Fitting a minibinder to the strands and loops of L-ectoine synthase

A binder for this site on L-ectoine synthase had to cover a chemically mixed surface. Its strands and loops offered patches of leucine, valine, methionine and proline, set among glycines, glutamines and charges of both signs. The problem was to bury the greasy parts without leaving the polar groups beside them short of partners. Every structure and binding outcome described here came from computation rather than experiment.

The target sequence was: MIVREVSEVEGTRSDASGDGWRSRRLLTRADGMGFTITDTTLRPGMEADLWYRNHLEACYCLEGEMQVEDLETGQVHRVGPGTLYALDRHDRHRVRVLAPTRLICVFAPALGGDETHDEHGGYPRAGP

The starting binder, with 64 residues, was: GSSSSDDDEQRYWRLLAEVFFRRYRERARALGIDDSDYRYLFSKEEQAEFMRDVKAEAERLLRQ

The two are predicted to dock like this:
């Protein structure tokens, strides 16, 4: 049985940040669950194009307001408290954050403990 | 067709984002903050007021 407070993750290698985002990884590959759960916060004004080729991701919004655009279809989805979105086909998408936002994100398969910044589950660069 | 409500909704979300990011960048610039520096924090009251104005403008544009 694993019990972990988010405060135990803060300031560790499982507490990662970038431009406009912070991901506190509550489960990683080393925990043996087969998936990762993160407590992710996003700041207003963040905009990023994302494509997780090696993981399926689902995000459940606890607080905030953001938009997720499907970059294949151009469809825009509002995401607020109680909204889940899932990238079930490794969808290329754009996030736009309009308020301080908190998500619980699940990645399958799990994120490794030794991932580099280039494997930022939450920060791939948009193509040209 | 009479089923254009999805198109209106899509237009609204796009307008909302466009207005938000334009006003957000203008505010950051006016404060001398780099628009890529996400460390600037609105108070909850400032965020509510800002979003109220953004929504009002987006709604006006939608009606045009």
């Amino acid at each position: 049985m694993i019990v972990r407070e988010v405060s135990e993750v803060e300031g560790t290698r499982s507490d990662a940040s970038g431009d406009g985002w912070r991901s506190r990884r509550l489960l990683t590959r080393a925990d043996g669950m087969g998936f990762t759960i993160t407590d992710t916060t996003l700041r207003p004004g963040m905009e990023a194009d994302l494509w997780y080729r090696n993981h399926l991701e689902a995000c459940y919004c606890l607080e905030g307001e953001m938009q997720v655009e499907d970059l294949e279809t151009g469809q825009v989805h509002r995401v607020g408290p109680g909204t889940l979105y899932a990238l079930d086909r490794h969808d290329r998408h754009r996030v736009r954050v309009l308020a301080p936002t908190r998500l619980i994100c699940v990645f399958a398969p799990a994120l490794g403990g030794d991932e580099t910044h280039d494997e930022h589950g939450g920060y791939p660069r948009a193509g040209p | 067709g009479s089923s254009s409500s999805d198109d209106d909704e899509q237009r609204y979300w796009r307008l909302l984002a466009e207005v938000f990011f334009r006003r957000y960048r203008e505010r950051a610039r006016a404060l001398g903050i780099d628009d890529s520096d996400y460390r600037y924090l609105f108070s909850k009251e400032e965020q509510a007021e800002f979003m109220r104005d953004v929504k009002a403008e987006a709604e006006r544009l939608l009606r045009q």

The binder's first helix made most of the initial contacts. Its Gln10, Trp13 and Arg14 gathered around target Val76, its Leu16, Phe20 and Phe21 met target Leu98, and its Tyr24 lay against target Pro44 and Gly45. Tyr38 reached the target from the second helix. A script chose the mutations, and each variant was built on and compared with the current lead, initially this starting design.

What Y38D/K55E did, basically, was reduce predicted binding sharply. Binder Tyr38 had rested on target Asp19, Gly20, Gly45 and Met46, while binder Lys55 had no consistent partner. The variant could not be placed reliably on the target. Trading a broad ring for a short acid near target Asp19 may have cost packing and added repulsion, though the charge reversal at 55 could also have contributed. Both mutations were dropped.

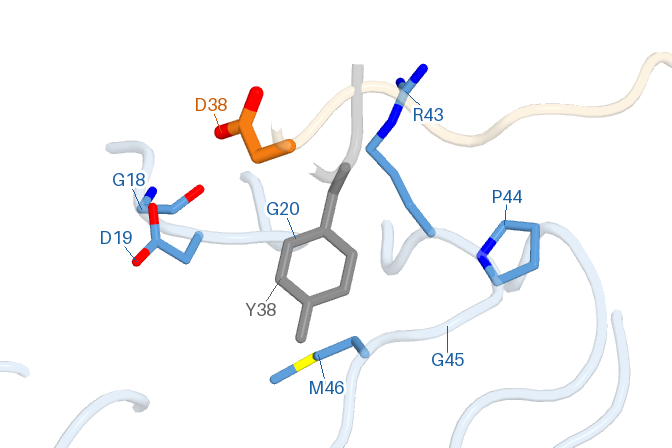
Y38D overlaid on the earlier design's pose near target Asp19, Gly20, Gly45 and Met46, with the old side chain gray, the new one orange and target residues blue. Each close-up shows one of several predicted models, with close polar atoms joined by dashes; the text follows the consensus of the predictions, so the two can differ.

The F20L/Y24R/Q47W variant's predicted binding fell far below the current lead's, with no dependable model of the complex. Binder Phe20 had covered target Leu98, and binder Tyr24 had lain on target Pro44 and Gly45 while hydrogen bonding to the Pro44 backbone. Flat rings suit glycine-containing surfaces because no side chain keeps them from the backbone, so losing both was plausibly costly. Tryptophan also added bulk where binder Gln47 had only grazed target Ala99 and Pro100. The set was discarded.

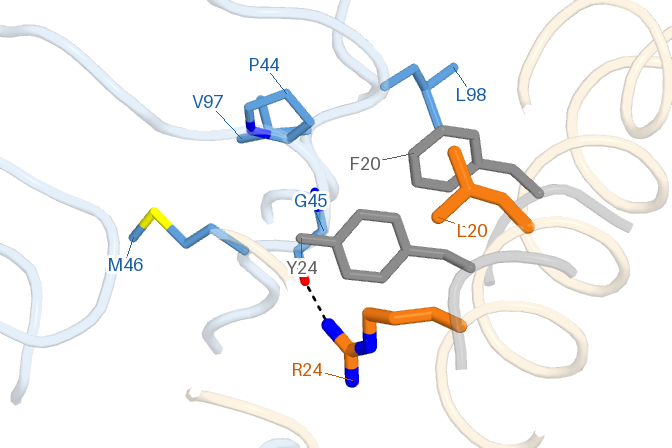
F20L and Y24R with target Pro44, Gly45, Met46 and Leu98.

With L16V/R25I/R39V, predicted binding weakened greatly, and the lead stayed unchanged. Binder Leu16 had leaned on target Leu98, Arg39 had brushed target Arg43, and Arg25 had no regular contact. No trustworthy pose emerged. Valine has less reach than leucine, and all three replacements branch close to the backbone, which helices tend to dislike, so either packing or folding may have suffered.

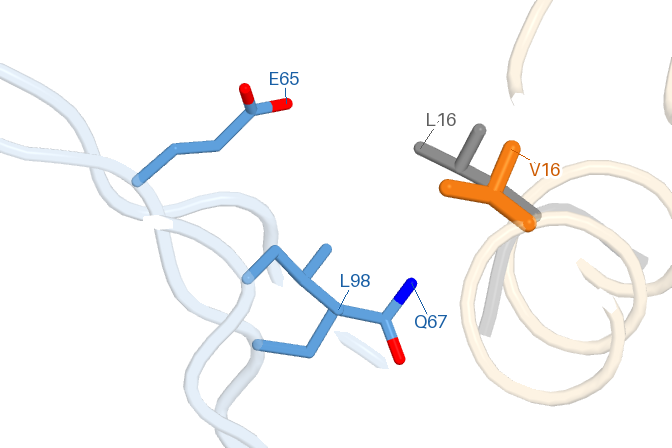
L16V with target Glu65, Gln67 and Leu98.

Relative to the current lead, Q10E/Y38A/L41M was predicted to bind far worse, and it was set aside without a credible pose. Binder Gln10 had sat against target Gln75 and Val76 and hydrogen bonded to the Val76 backbone. Glutamate has the same shape but lacks the amide's hydrogen bond donor. Alanine at 38 removed the ring without adding charge, so lost packing could account for both Tyr38 results, although neither isolated it. Binder Leu41 had no lasting target contact.

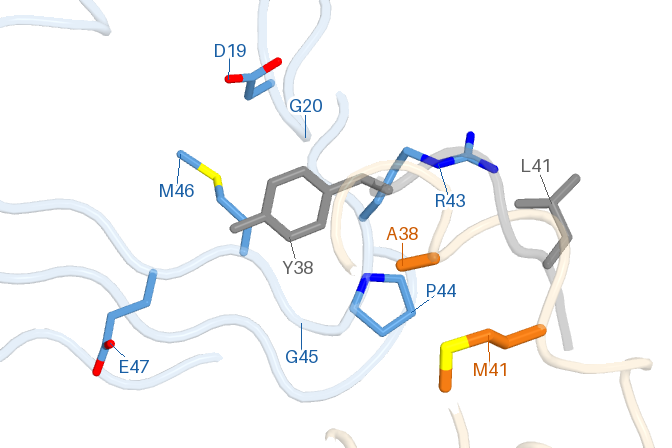
Y38A and L41M overlaid on the earlier design's pose near target Asp19, Gly20, Arg43 and Met46.

Swapping in Q10F/W13L/L41E gave a much weaker predicted binder, whose position on the target was uncertain. Phenylalanine could not reproduce the side-chain hydrogen bonding of binder Gln10. Binder Trp13 had covered target Val76 and Arg78, with its backbone bonded to target Gln67, and leucine offered a smaller, wholly nonpolar replacement. The new charge at binder position 41 further obscured the cause. None of the three was kept.

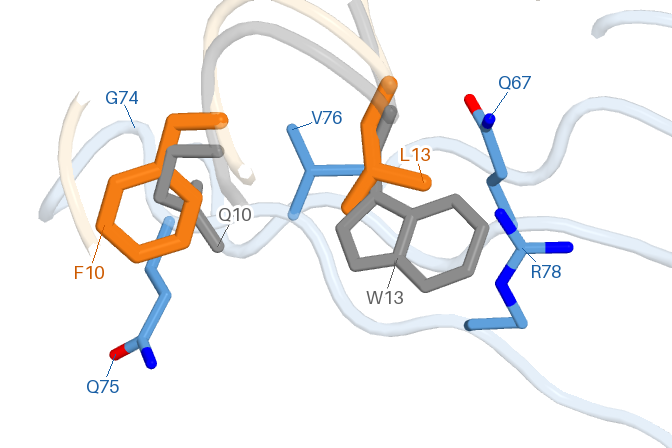
W13L and Q10F with target Gln67, Gln75, Val76 and Arg78.

What Y40M did was leave predicted binding about as it was. Neither tyrosine nor methionine at this position in the binder's second helix touched the target consistently, so there was apparently little to gain or lose. The lead retained Tyr40.

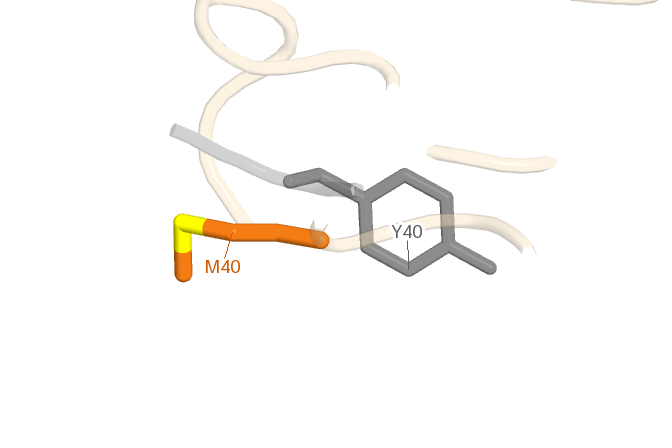
Y40M with the old binder overlaid on the new pose and no target residue near enough to draw.

The R14A/R39W variant badly underperformed the current lead in predicted binding and was rejected, with no settled pose. Binder Arg14 had formed a salt bridge with target Glu69, hydrogen bonded to the backbone of target Gly74 and rested on target Val76. Arginine can do all this because its long stem packs while its charged tip bonds, whereas alanine has neither feature. That loss was a plausible cause, though the bulky tryptophan at 39 could have shared the blame.

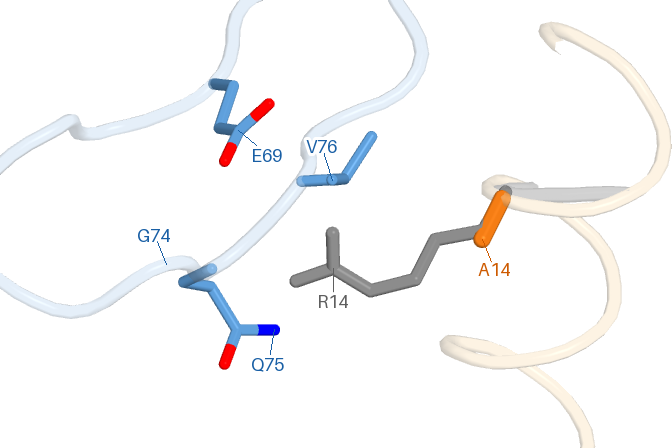
R14A overlaid on the earlier design's pose near target Glu69, Gly74 and Val76.

With F20L/Y40T/L41P, modelled binding dropped steeply and no convincing complex formed, so the lead stood. The binder again lost the Phe20 ring that had covered target Leu98. Its positions 40 and 41 had no regular target partners, but proline lacks the backbone hydrogen that a helix needs and may have distorted the second helix.

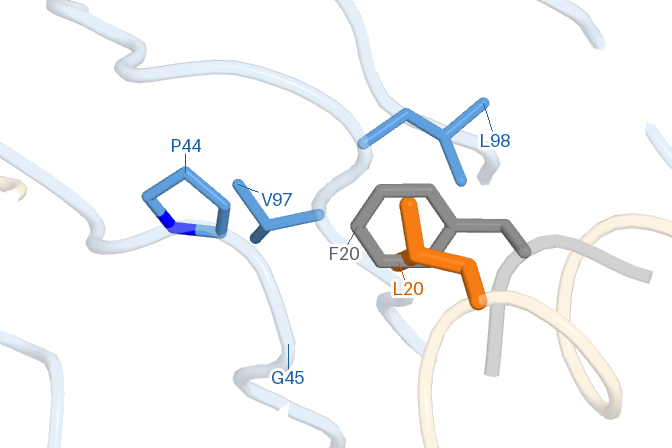
F20L with target Pro44, Gly45, Val97 and Leu98.

Relative to the current lead, K44D/M51L was predicted to bind better. Binder Met51 had only skimmed target Leu98, whereas Leu51 packed against it, perhaps because the branched, less flexible side chain fitted more snugly. Position 44 made no consistent contact as either lysine or aspartate. Elsewhere, binder Gln47 gained a hydrogen bond to the Leu98 backbone and binder Lys55 a salt bridge with target Glu65, while binder Phe21 left Leu98. The third helix was now engaged, and both mutations were carried forward without the credit being separable.

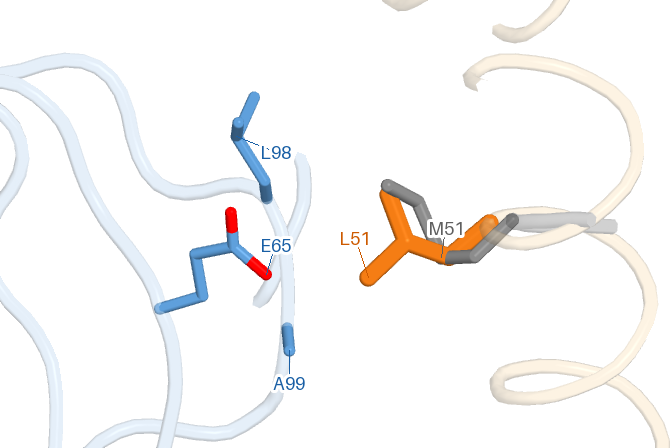
M51L with target Glu65, Leu98 and Ala99.

Swapping in R14N/F20Y/L51I produced a far weaker predicted binder with no reliable pose, and the lead was unchanged. Asparagine was probably too short to reproduce the contacts of binder Arg14 with target Gly74 and Val76. Binder Phe20 and Leu51 had both pressed on target Leu98, and the mutations added a polar hydroxyl to one and moved the branch point of the other. Any of the three could have spoiled the fit.

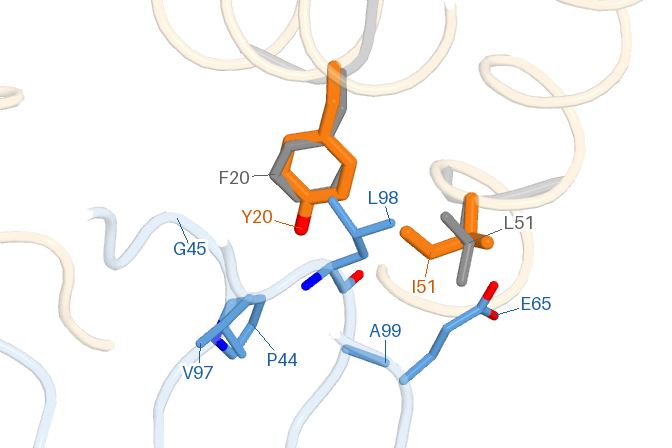
F20Y and L51I overlaid on the earlier design's pose near target Gly45, Glu65 and Leu98.

What W13Q did, basically, was boost predicted binding. Binder Gln13 preserved the backbone hydrogen bond to target Gln67 and the packing on target Val76 and Arg78, and it added a second kind of link, a side-chain hydrogen bond to Gln67. Binder Ala17 also settled onto target Arg96 and Phe20 onto target Gly45, although Phe21 lost target Met46. Because this mutation came alone, the gain belonged to it. A slim amide apparently suited this partly polar spot better than a large ring, and it offered bonding that the earlier leucine could not. This variant became the lead.

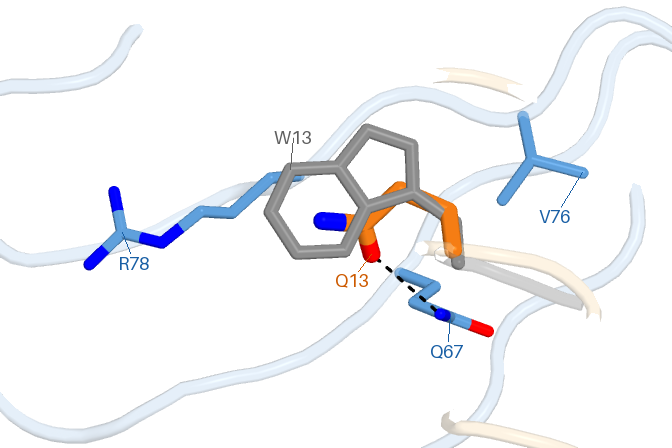
W13Q with target Gln67, Val76 and Arg78.

The Y40M variant, rebuilt on this lead, roughly paralleled it in predicted binding. By now binder Tyr40 hydrogen bonded to target Asp19 and lay against target Arg43. Methionine kept neither contact, and binder Gln13 slipped off target Arg78. These interactions evidently counted for little, a reminder that a visible contact need not be a valuable one. The mutation was not adopted.

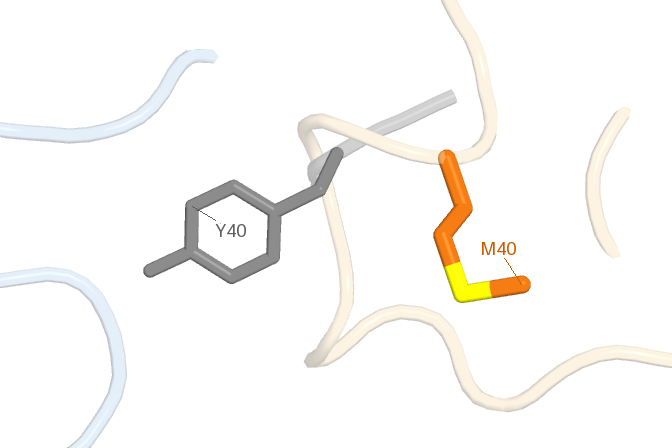
Y40M in the later design, with the old binder overlaid on the new pose and no target residue near enough to draw.

With Y40M/Q47S/L62A, predicted binding improved. Binder Met40 again gave up the tyrosine's contacts, and Gln13 again left target Arg78. Binder Gln47 had by then been touching target Pro44 and Pro100, and the smaller serine kept only Pro100. Position 62 was away from the target before and after. The gains came elsewhere: binder Phe21 recovered target Met46, and binder Arg39 packed on target Arg43 and hydrogen bonded to the Gly45 backbone. Since Y40M alone had been neutral, one or both of its companions seemed necessary, perhaps by letting the helices reseat. All three entered the lead.

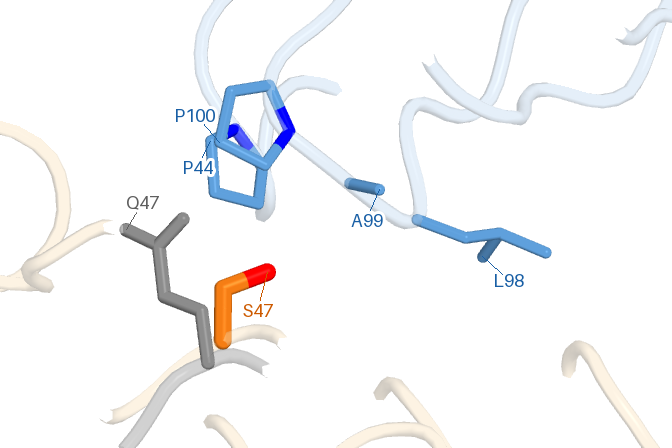
Q47S with target Pro44, Leu98, Ala99 and Pro100.

Relative to the current lead, A17S/D35P/R39K was expected to bind about the same, and it was not kept. Binder Arg39 had formed a salt bridge with target Asp19, packed on target Arg43, Gly45 and Met46, and bonded to the Gly45 backbone, yet lysine held none of this. Binder Ser17 only grazed target Gln67 and Arg96, where alanine had packed on Arg96, and position 35 stayed out of contact. Binder Leu51 gained target Glu65 while Phe21 lost Met46. The contacts did not explain why so many losses cost so little.

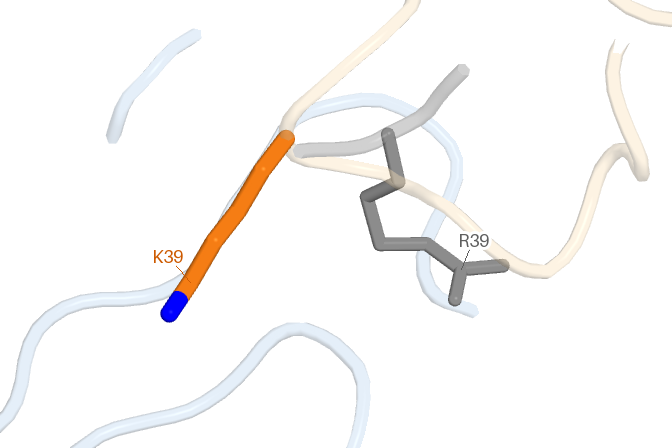
R39K with the old binder overlaid on the new pose and no target residue near enough to draw.

Swapping in L16N/Y24Q left a much weaker predicted binder, which was discarded. Binder Leu16 had packed on target Leu98, but asparagine merely brushed it and target Glu65 and Gln67. Likewise, binder Tyr24 had covered target Gly45, while glutamine hardly reached Pro44 and Gly45. Binder Ala17 lost target Arg96, Phe21 lost Met46, and Phe42 lost its backbone bond to Arg43. Binder Lys55 also came near the like charge of target Arg78. The amides appeared to be poor substitutes for broad nonpolar surfaces, and the wider fit shifted.

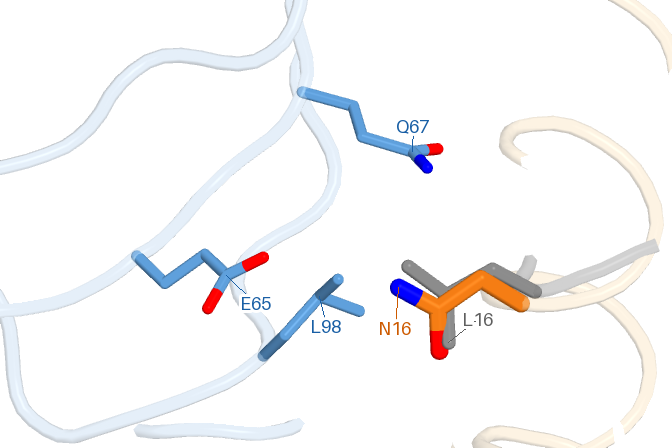
L16N with target Glu65, Gln67 and Leu98.

What F20M/F42Y did was cut predicted binding heavily, so the lead remained in place. Binder Met20 still touched target Leu98 but exchanged Gly45 for Pro44. Binder Phe42, in a loop, had packed on target Pro44 and bonded through its backbone to target Arg43, and tyrosine did neither. Although binder Tyr24 gained Pro44, Arg39 lost Met46, and binder Asp44 lost both a salt bridge with Arg43 and its packing on Pro100. A flexible chain at 20, an extra hydroxyl at 42, or both may have unseated this region.

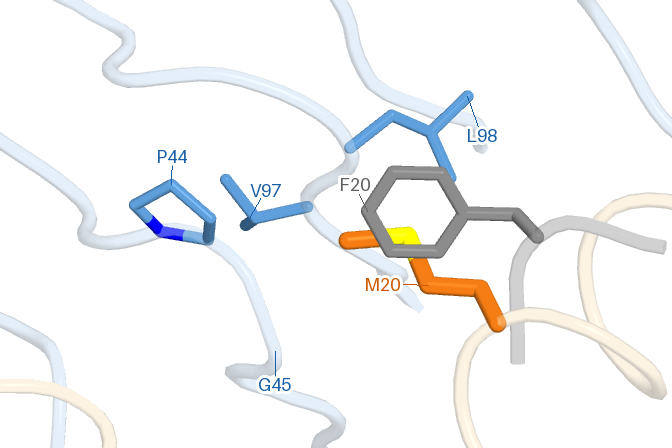
F20M with target Pro44, Gly45, Val97 and Leu98.

The best design overall therefore carried W13Q/Y40M/K44D/Q47S/M51L/L62A. It was predicted to bind far better than the start, with a confidently modelled interface.

Its sequence was: GSSSSDDDEQRYQRLLAEVFFRRYRERARALGIDDSDYRMLFSDEESAEFLRDVKAEAERLARQ

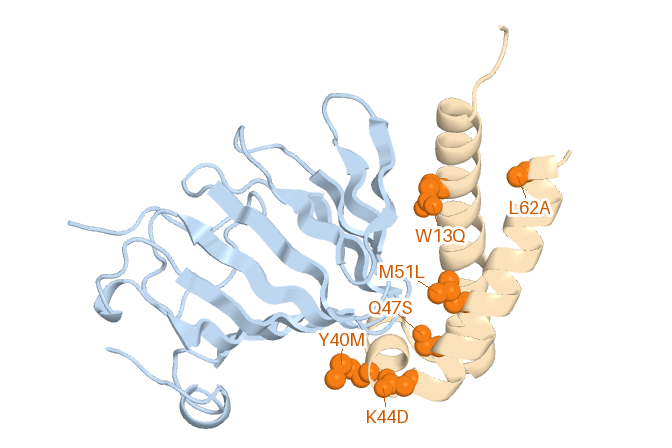
The final complex, with the target pale blue, the binder pale orange and the side chains that differ from the start as orange spheres.

Taken together, the predictions favored a nonpolar center, with binder Leu16, Phe20 and Leu51 around target Leu98. They favored flat aromatics, binder Phe20, Phe21 and Tyr24, over target Gly45, with Phe42 against target Pro44. Near target Val76 they favored polar side chains that could both pack and hydrogen bond: binder Gln10, Gln13 and Arg14, of which Gln13 had the most direct support. A small serine at 47 sat on target Pro100. Around the edge, binder Arg25, Arg39, Asp44 and Lys55 paired with target Glu47, Asp19, Arg43 and Glu65, respectively, although the Arg39 contacts looked dispensable and position 40 was tolerant of methionine.

The predictions argued against shortening binder Leu16 or Arg14, replacing Gln10, Phe20 or Tyr24, adding a hydroxyl to Phe42, and putting proline in the second helix at 41. Variants that replaced Tyr38 also fared poorly, though it was no longer a main contact in the final design. All of these warnings came from combined mutations, so they were firmer as a pattern than as verdicts on single residues.